Variants of an antibody Fv against a DUF3783 domain protein

The target was a DUF3783 domain-containing protein from Oscillospiraceae, with the sequence: MTKVLLYNIEKGKAAKIKMLCHKLNIASQTVSKEEFGLKLKSLLGLDDDKTVKADSDFDEEMLYLADFYGAMLNIFLNQLKRQKTPVALKAVKTDTNIEFTSYELYREISAEREVLNNK

The starting Fv, numbered sequentially along its heavy chain (HC) and light chain (LC), was: VH: QVQLVQSGAEVKKPGSSVKVSCKASGYTFTTGVLSWVRQAPGQGLEYLGYILALLDFSNYNDKFKGRVTITADKSTSTAYMELSSLRSEDTAVYYCARQKRPSDLNGLDVWGQGTMVTVSS VL: DVVMTQSPLSLPVTLGQPASISCRSSQSLLGSDGDTFLYWFQQRPGQSPRRLIYKASIRSSGVPDRFSGSGSGTDFTLKISRVEAEDVGVYYCMQNLFWPITFGQGTKLEIK

Backbone model:
Amino acid sequence: MTKVLLYNIEKGKAAKIKMLCHKLNIASQTVSKEEFGLKLKSLLGLDDDKTVKADSDFDEEMLYLADFYGAMLNIFLNQLKRQKTPVALKAVKTDTNIEFTSYELYREISAEREVLNNK
Amino acid sequence: QVQLVQSGAEVKKPGSSVKVSCKASGYTFTTGVLSWVRQAPGQGLEYLGYILALLDFSNYNDKFKGRVTITADKSTSTAYMELSSLRSEDTAVYYCARQKRPSDLNGLDVWGQGTMVTVSS
Amino acid sequence: DVVMTQSPLSLPVTLGQPASISCRSSQSLLGSDGDTFLYWFQQRPGQSPRRLIYKASIRSSGVPDRFSGSGSGTDFTLKISRVEAEDVGVYYCMQNLFWPITFGQGTKLEIK
Repeated sequence: MTKVLLYNIEKGKAAKIKMLCHKLNIASQTVSKEEFGLKLKSLLGLDDDKTVKADSDFDEEMLYLADFYGAMLNIFLNQLKRQKTPVALKAVKTDTNIEFTSYELYREISAEREVLNNK
Repeated sequence: QVQLVQSGAEVKKPGSSVKVSCKASGYTFTTGVLSWVRQAPGQGLEYLGYILALLDFSNYNDKFKGRVTITADKSTSTAYMELSSLRSEDTAVYYCARQKRPSDLNGLDVWGQGTMVTVSS
Repeated sequence: DVVMTQSPLSLPVTLGQPASISCRSSQSLLGSDGDTFLYWFQQRPGQSPRRLIYKASIRSSGVPDRFSGSGSGTDFTLKISRVEAEDVGVYYCMQNLFWPITFGQGTKLEIK
């Protein structure tokens, strides 16, 4: 099921992103800080593991984009820009990153950004 | 019953433009994705691009970028495809085809009857 | 772009006999949600394309059960168990997992 997870996004901005999801018939969910240590797989309801890893906090805005296909990603990303609700950290669901917690995902994509910026 | 009805055949000179219409009925036009596909005589199918009228957003296959424009009129539930700088290679039947919603997995499930565009010198 | 390769490109078949059409994609069409983004279309002479199969194996409404789709990943097959005269036409596979939509070259089915 196509779904967007929202992290650390101000309430008014999050409402605009959720309205876009609704117009596109995409599910959306704000992830609470208490859930950042839960596996992404579990957040999406793909298993029953409710283990929450400790020390899993971060403050930067992030989106996790699950099960986007065809034109959907292009539509969604262009509309974020058009409605002036950009989010710098975005990740598409993969077989690898679905096994991460939200915090581990944040660390992974932030590390990639730091490598690119040190050139 | 979902229908896509296209405008009639066109004969054009090289260098001119053509605008083909596609009128939708029997479903919610604005939340659907309407695509354009063409077929040169005796050839296969080639994808041009789409419009999502709800968001007034179009995107195009890179092969046609700069020459194709896809628009919609929500009040008449009609999409338009305009192809400019026509060449003889653009001679084809042009189809509109829809996907019910952007998130729908059913693909291009309804097609228009096609519009023959002939480009000849 | 994802390349879709069909074989054969021309398929003469005796009336009442089975037919089989292969489609291979240059990338896996298995989506991360477990759905497969492969579609089969039939284009009868002088007509618009008609969707036969979606998600690799699900028949569209009104499509006879002599048509079946199978395959996974990159290799897919459309089968017709007993070819009828009305089955004459060109058959296309299509993918819609990756932008842009791409089609196979087509397989022309004829009664010999």

All structures and binding outcomes described here were predicted by computer, and none was measured.

1. The variant HC L54I/LC L97V ranked level with its parent, the starting design, and was not retained. HC L54 had rested against target K23, which isoleucine only grazed. In CDR-L3, the shorter valine lost the packing of LC L97 against target Y69 but kept the main-chain hydrogen bond with target G70, which needs no particular side chain. New contacts elsewhere, including hydrogen bonds from HC Y50 and HC N59 to target N74, may have offset the losses.

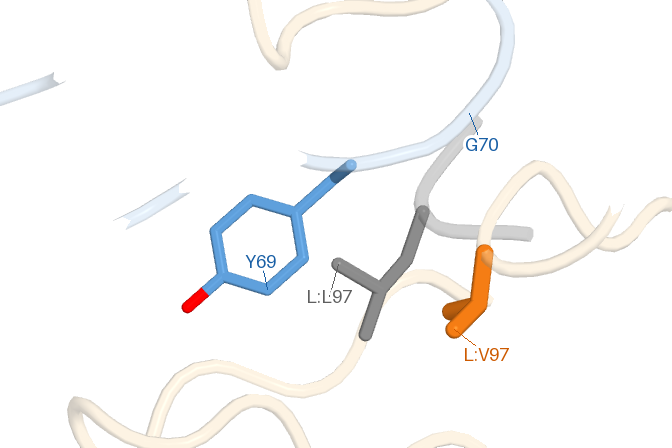
LC L97V beside target Y69 and G70, with the old side chain in gray, the new one in orange and target residues in blue. Here and below, any dashes link polar atoms that lie close in one sampled model; the text follows the consensus of the predictions, so the two can differ.

2. With LC F37L, in CDR-L1, the modelled interaction got stronger, and this variant became the parent. Both phenylalanine and leucine lay against target Y69, so the contacts alone did not explain the gain. A smaller, more flexible hydrophobic side chain may have accommodated the tyrosine ring more comfortably.

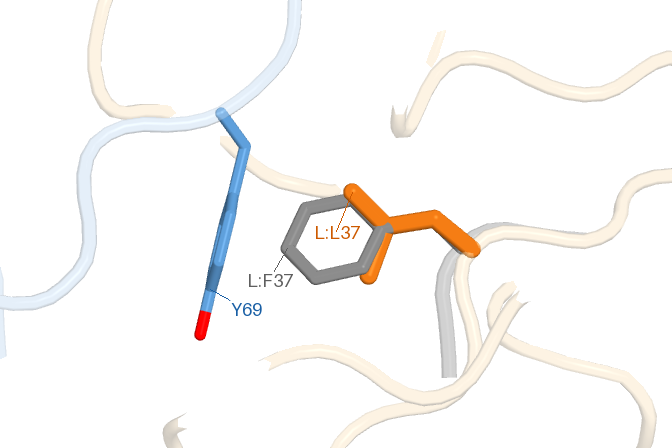
LC F37L next to target Y69.

3. HC F57T/LC G31L was a poorer predicted binder and was set aside. The ring of HC F57, in CDR-H2, had covered I75 and N78 on a target helix, whereas threonine reached only I75. Leucine at LC 31 made fuller contact with target Y69 than glycine had, but in CDR-H3, HC R101 lost its contact with target N25, as did HC P102 with target M72. Reduced coverage of the helix was a plausible cause, although replacing a flexible glycine could also have strained CDR-L1.

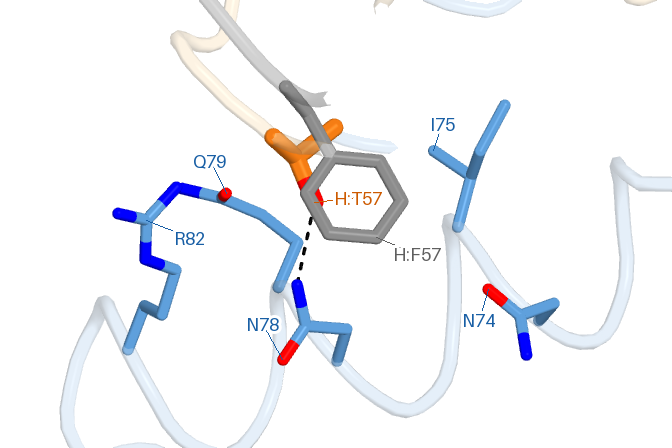
HC F57T with target N74, I75, N78, Q79 and R82.

4. HC S103T, in CDR-H3, was predicted to be harmless but no improvement, and the parent was kept. Serine had only brushed target T2, L24, N25 and M72. Threonine, with its extra methyl group, settled against target M72, while HC R101 lost contact with target N25. The two effects may have cancelled.

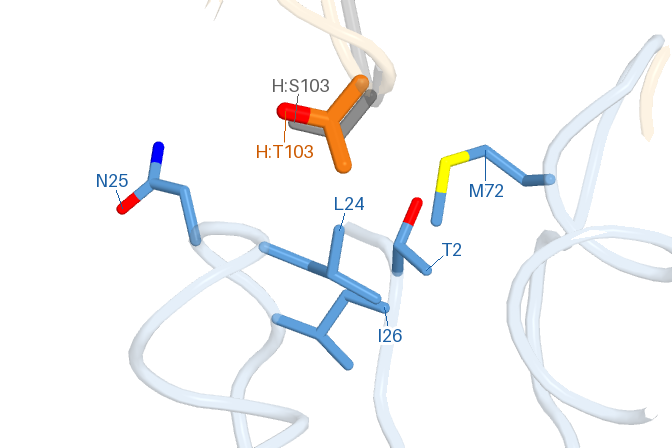
HC S103T among target T2, L24, N25, I26 and M72.

5. The CDR-L1 pair LC G31S/D33N left the ranking essentially unchanged and was not carried forward. The new LC S31 leaned against target Y69. Asparagine at LC 33 removed a negative charge close to target D67 and preserved the packing there, but gave up a hydrogen bond to target Y69. Between them, LC S32 exchanged its bonds to target D67 and the Y69 backbone interaction for contacts with target K93 and T94. Any relief of charge repulsion may thus have been balanced by poorer hydrogen bonding.

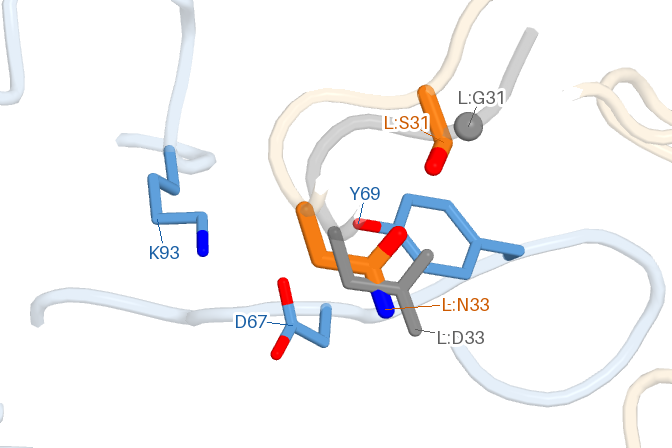
LC G31S/D33N near target D67, Y69 and K93.

6. HC S103T/LC S32T ranked higher, and both changes passed into the new parent. HC T103 sat against target T2 and M72. LC T32 kept serine's hydrogen bond to target D67 and its backbone bond with target Y69, though not its other bond to that tyrosine. It also added a backbone bond with target K93 and packed against target K93 and T94. Because HC S103T alone had been neutral, the gain probably depended on LC S32T, by itself or in combination. Threonine seemed suited to bridging these two target loops, since it retains a hydroxyl while offering more surface.

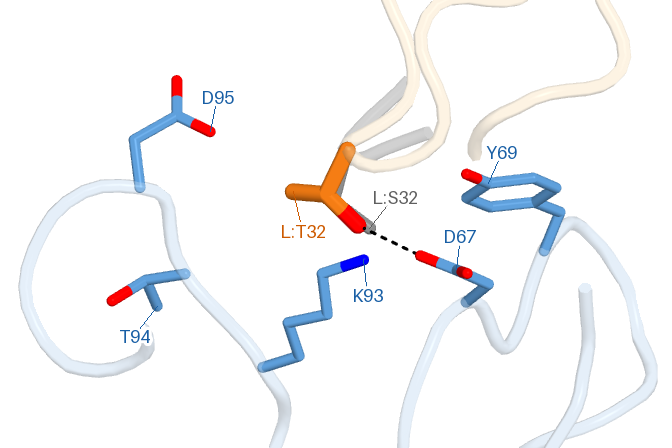
LC S32T with target D67, Y69, K93, T94 and D95.

7. HC L55Q/R101D was predicted to destabilize the complex severely and was dropped. In the parent, HC L55 of CDR-H2 lay against target L24 and Q79 and formed a backbone hydrogen bond with target R82, while HC R101 touched target N25. The variant could not be placed reliably on the target, so its contacts were unknown. Making a hydrophobic contact polar, reversing a charge in CDR-H3, or both could have been responsible.

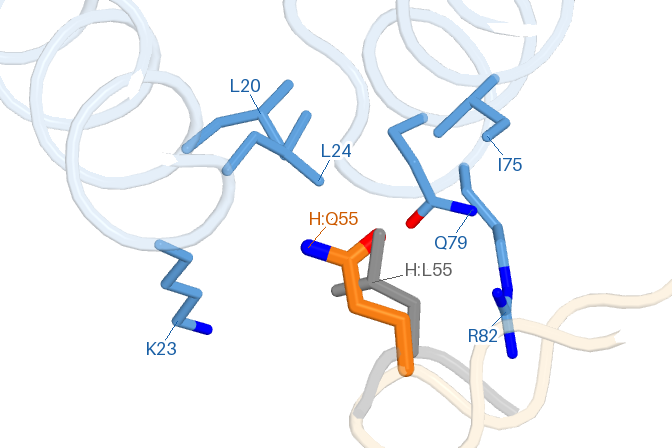
HC L55Q, superimposed on the parent's pose, with target L20, K23, L24, I75, Q79 and R82.

8. The single change HC L55D ranked far lower than the parent, which was retained. Aspartate hydrogen-bonded to target Q79 and touched target R82, but the contact with target L24 and the backbone bond with R82 disappeared. Nearby, HC L52 also came away from target I75. This helical surface appeared to need nonpolar bulk, and a short, charged side chain that is costly to strip of water was a poor substitute even beside an arginine.

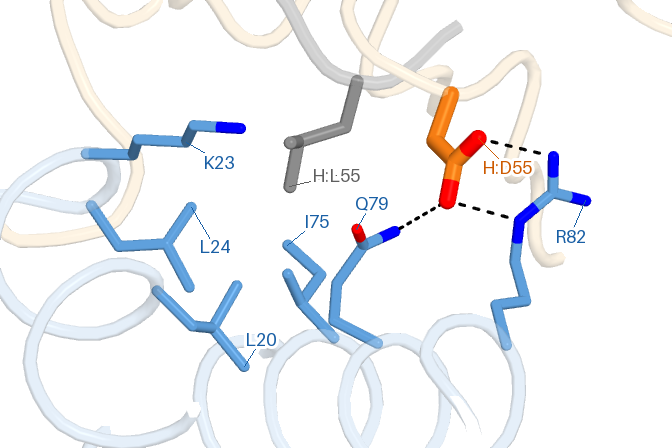
HC L55D facing target L20, K23, L24, I75, Q79 and R82.

9. LC N96F, in CDR-L3, weakened the modelled interaction and was not kept. Asparagine and phenylalanine both made only marginal contact with target Y69 and G70, so the interface offered no clear explanation. The large ring may have disturbed the antibody's own loop packing.

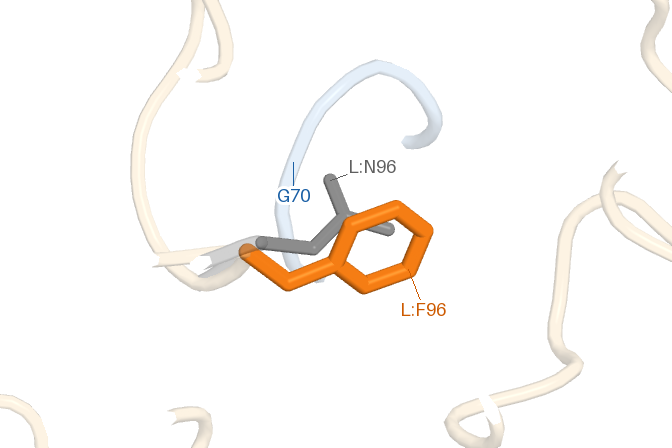
LC N96F near target G70.

10. HC V33L, in CDR-H1, was predicted to be helpful, and the variant became the parent. Valine had made no consistent contact with the target, whereas the longer leucine just reached target A71 and I75. Such light contact was at most a partial explanation. Leucine may have filled space at the edge of this hydrophobic patch or supported the neighbouring CDR-H2 residues.

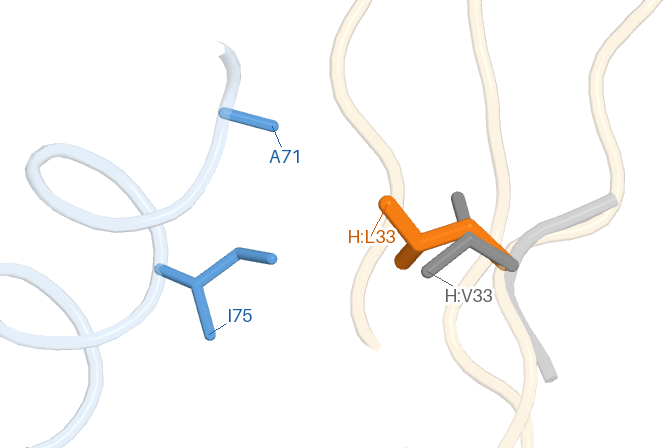
HC V33L with target A71 and I75.

11. HC L105F, in CDR-H3, was neither a better nor a poorer predicted binder, so leucine stayed. Phenylalanine maintained the contact with target Y69 and extended to target M72. The position evidently accepted either hydrophobic side chain, with no clear benefit from the added surface.

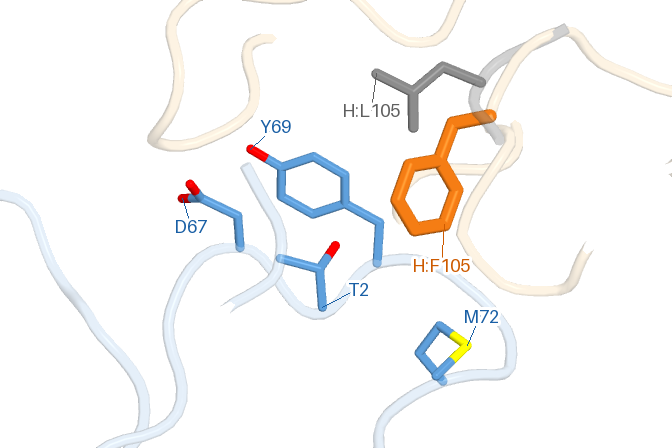
HC L105F among target T2, D67, Y69 and M72.

12. With LC T32K, the modelled interaction became much weaker, and the change was rejected. Lysine kept the backbone bond with target Y69 and lay along target K93 and T94, but lost threonine's hydrogen bond to target D67 and its backbone bond with K93. The adjacent LC D33 also lost its backbone bond with target D67. Although a positive charge might seem to complement that aspartate, the site appeared to prefer a short hydroxyl side chain. Repulsion from target K93 may have added to the penalty.

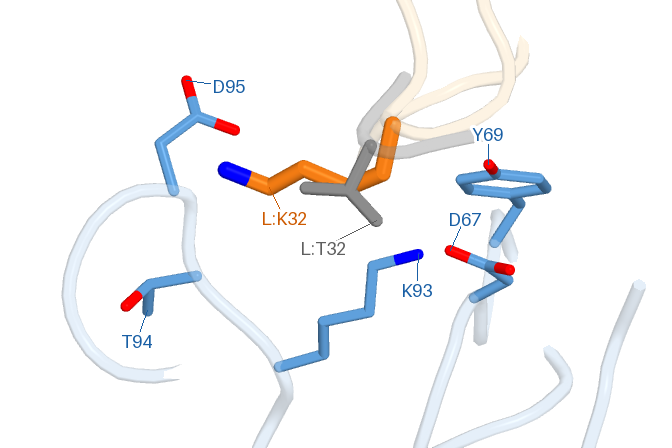
LC T32K beside target D67, Y69, K93, T94 and D95.

13. HC N59L/LC D33W was predicted to be very harmful and was discarded. Leucine at HC 59, in CDR-H2, still touched target N74 but could not reproduce asparagine's hydrogen bond. Tryptophan at LC 33 rested on target M1 and D67, without the hydrogen bonds that had tied aspartate to target D67 and Y69. LC W99 also lost contact with target A71. Disruption of the polar CDR-L1 network was a likely contributor, but the effects of the two changes could not be separated.

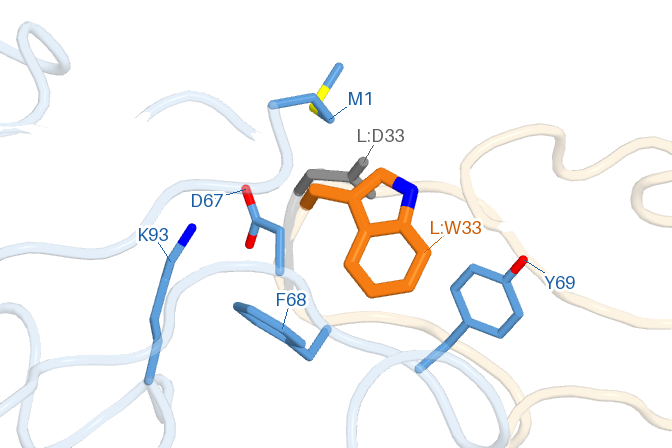
LC D33W with target M1, D67, F68, Y69 and K93.

14. The CDR-H2 pair HC Y50F/L55Y ranked alongside the parent and did not replace it. Phenylalanine at HC 50 covered target A71 and I75 as tyrosine had, suggesting that the hydroxyl was dispensable. Tyrosine at HC 55 preserved leucine's contacts and also reached target L20. Elsewhere, HC L33 made firmer contact with target I75, and HC N59 lost its bond to target N74. Unlike aspartate, an aromatic ring at HC 55 apparently supplied the nonpolar surface that target L24 required.

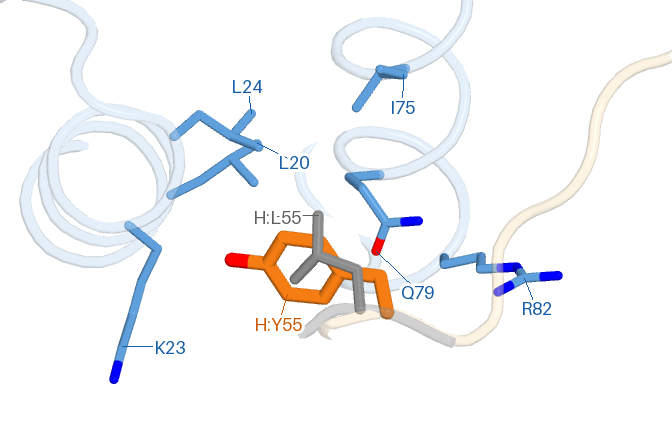
HC L55Y alongside target L20, K23, L24, I75, Q79 and R82.

15. LC L97I was predicted to be neutral, and the parent was kept. Like valine in variant 1, isoleucine lost the packing against target Y69 but preserved the main-chain hydrogen bond with target G70. LC N96 gained its own main-chain bond to the same glycine. Backbone pairing therefore seemed to matter more here than the exact shape of the aliphatic side chain.

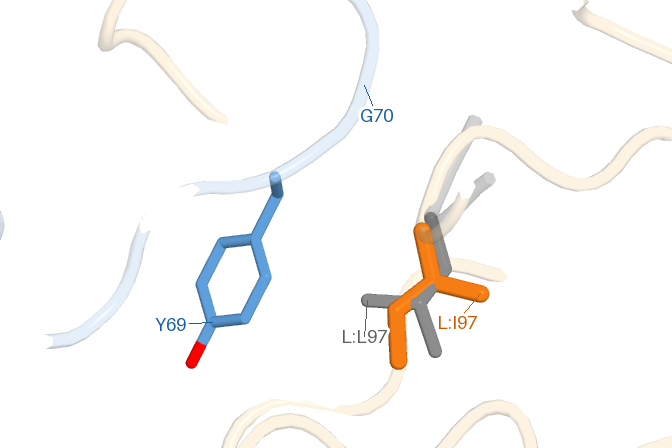
LC L97I next to target Y69 and G70.

The best design overall was variant 10, which carried HC V33L/S103T and LC S32T/F37L. It ranked far higher than the starting design, and its interface was predicted with confidence. Its sequence was: VH: QVQLVQSGAEVKKPGSSVKVSCKASGYTFTTGLLSWVRQAPGQGLEYLGYILALLDFSNYNDKFKGRVTITADKSTSTAYMELSSLRSEDTAVYYCARQKRPTDLNGLDVWGQGTMVTVSS VL: DVVMTQSPLSLPVTLGQPASISCRSSQSLLGTDGDTLLYWFQQRPGQSPRRLIYKASIRSSGVPDRFSGSGSGTDFTLKISRVEAEDVGVYYCMQNLFWPITFGQGTKLEIK

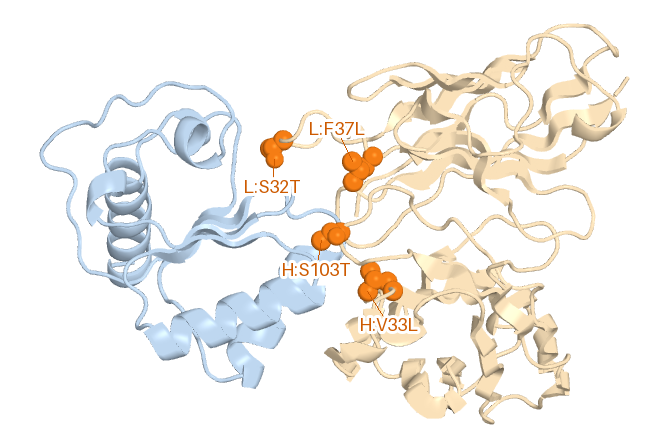
The whole final complex, with the target in pale blue, the binder in pale orange and the side chains that differ from the start as orange spheres.

Against the target's helices, the predictions favored a hydrophobic heavy-chain surface. HC Y50, L52 and F57 together covered target A71, I75 and N78, and leucine was preferred to valine nearby at HC 33. HC 55 appeared to need a large nonpolar or aromatic side chain against target L24, with its backbone bond to target R82 intact. In CDR-H3, HC P102 and T103 met target M72, and either leucine or phenylalanine served at HC 105.

Around the target loop from D67 to G70, the predictions favored compact residues and preserved hydrogen bonds: threonine at LC 32, aspartate or possibly asparagine at LC 33, leucine over phenylalanine at LC 37, and an aliphatic residue at LC 97 paired through its backbone with target G70. They argued against aspartate at HC 55, lysine at LC 32 and phenylalanine at LC 96. HC F57T/LC G31L, HC L55Q/R101D and HC N59L/LC D33W were also disfavored, although these were assessed only as pairs.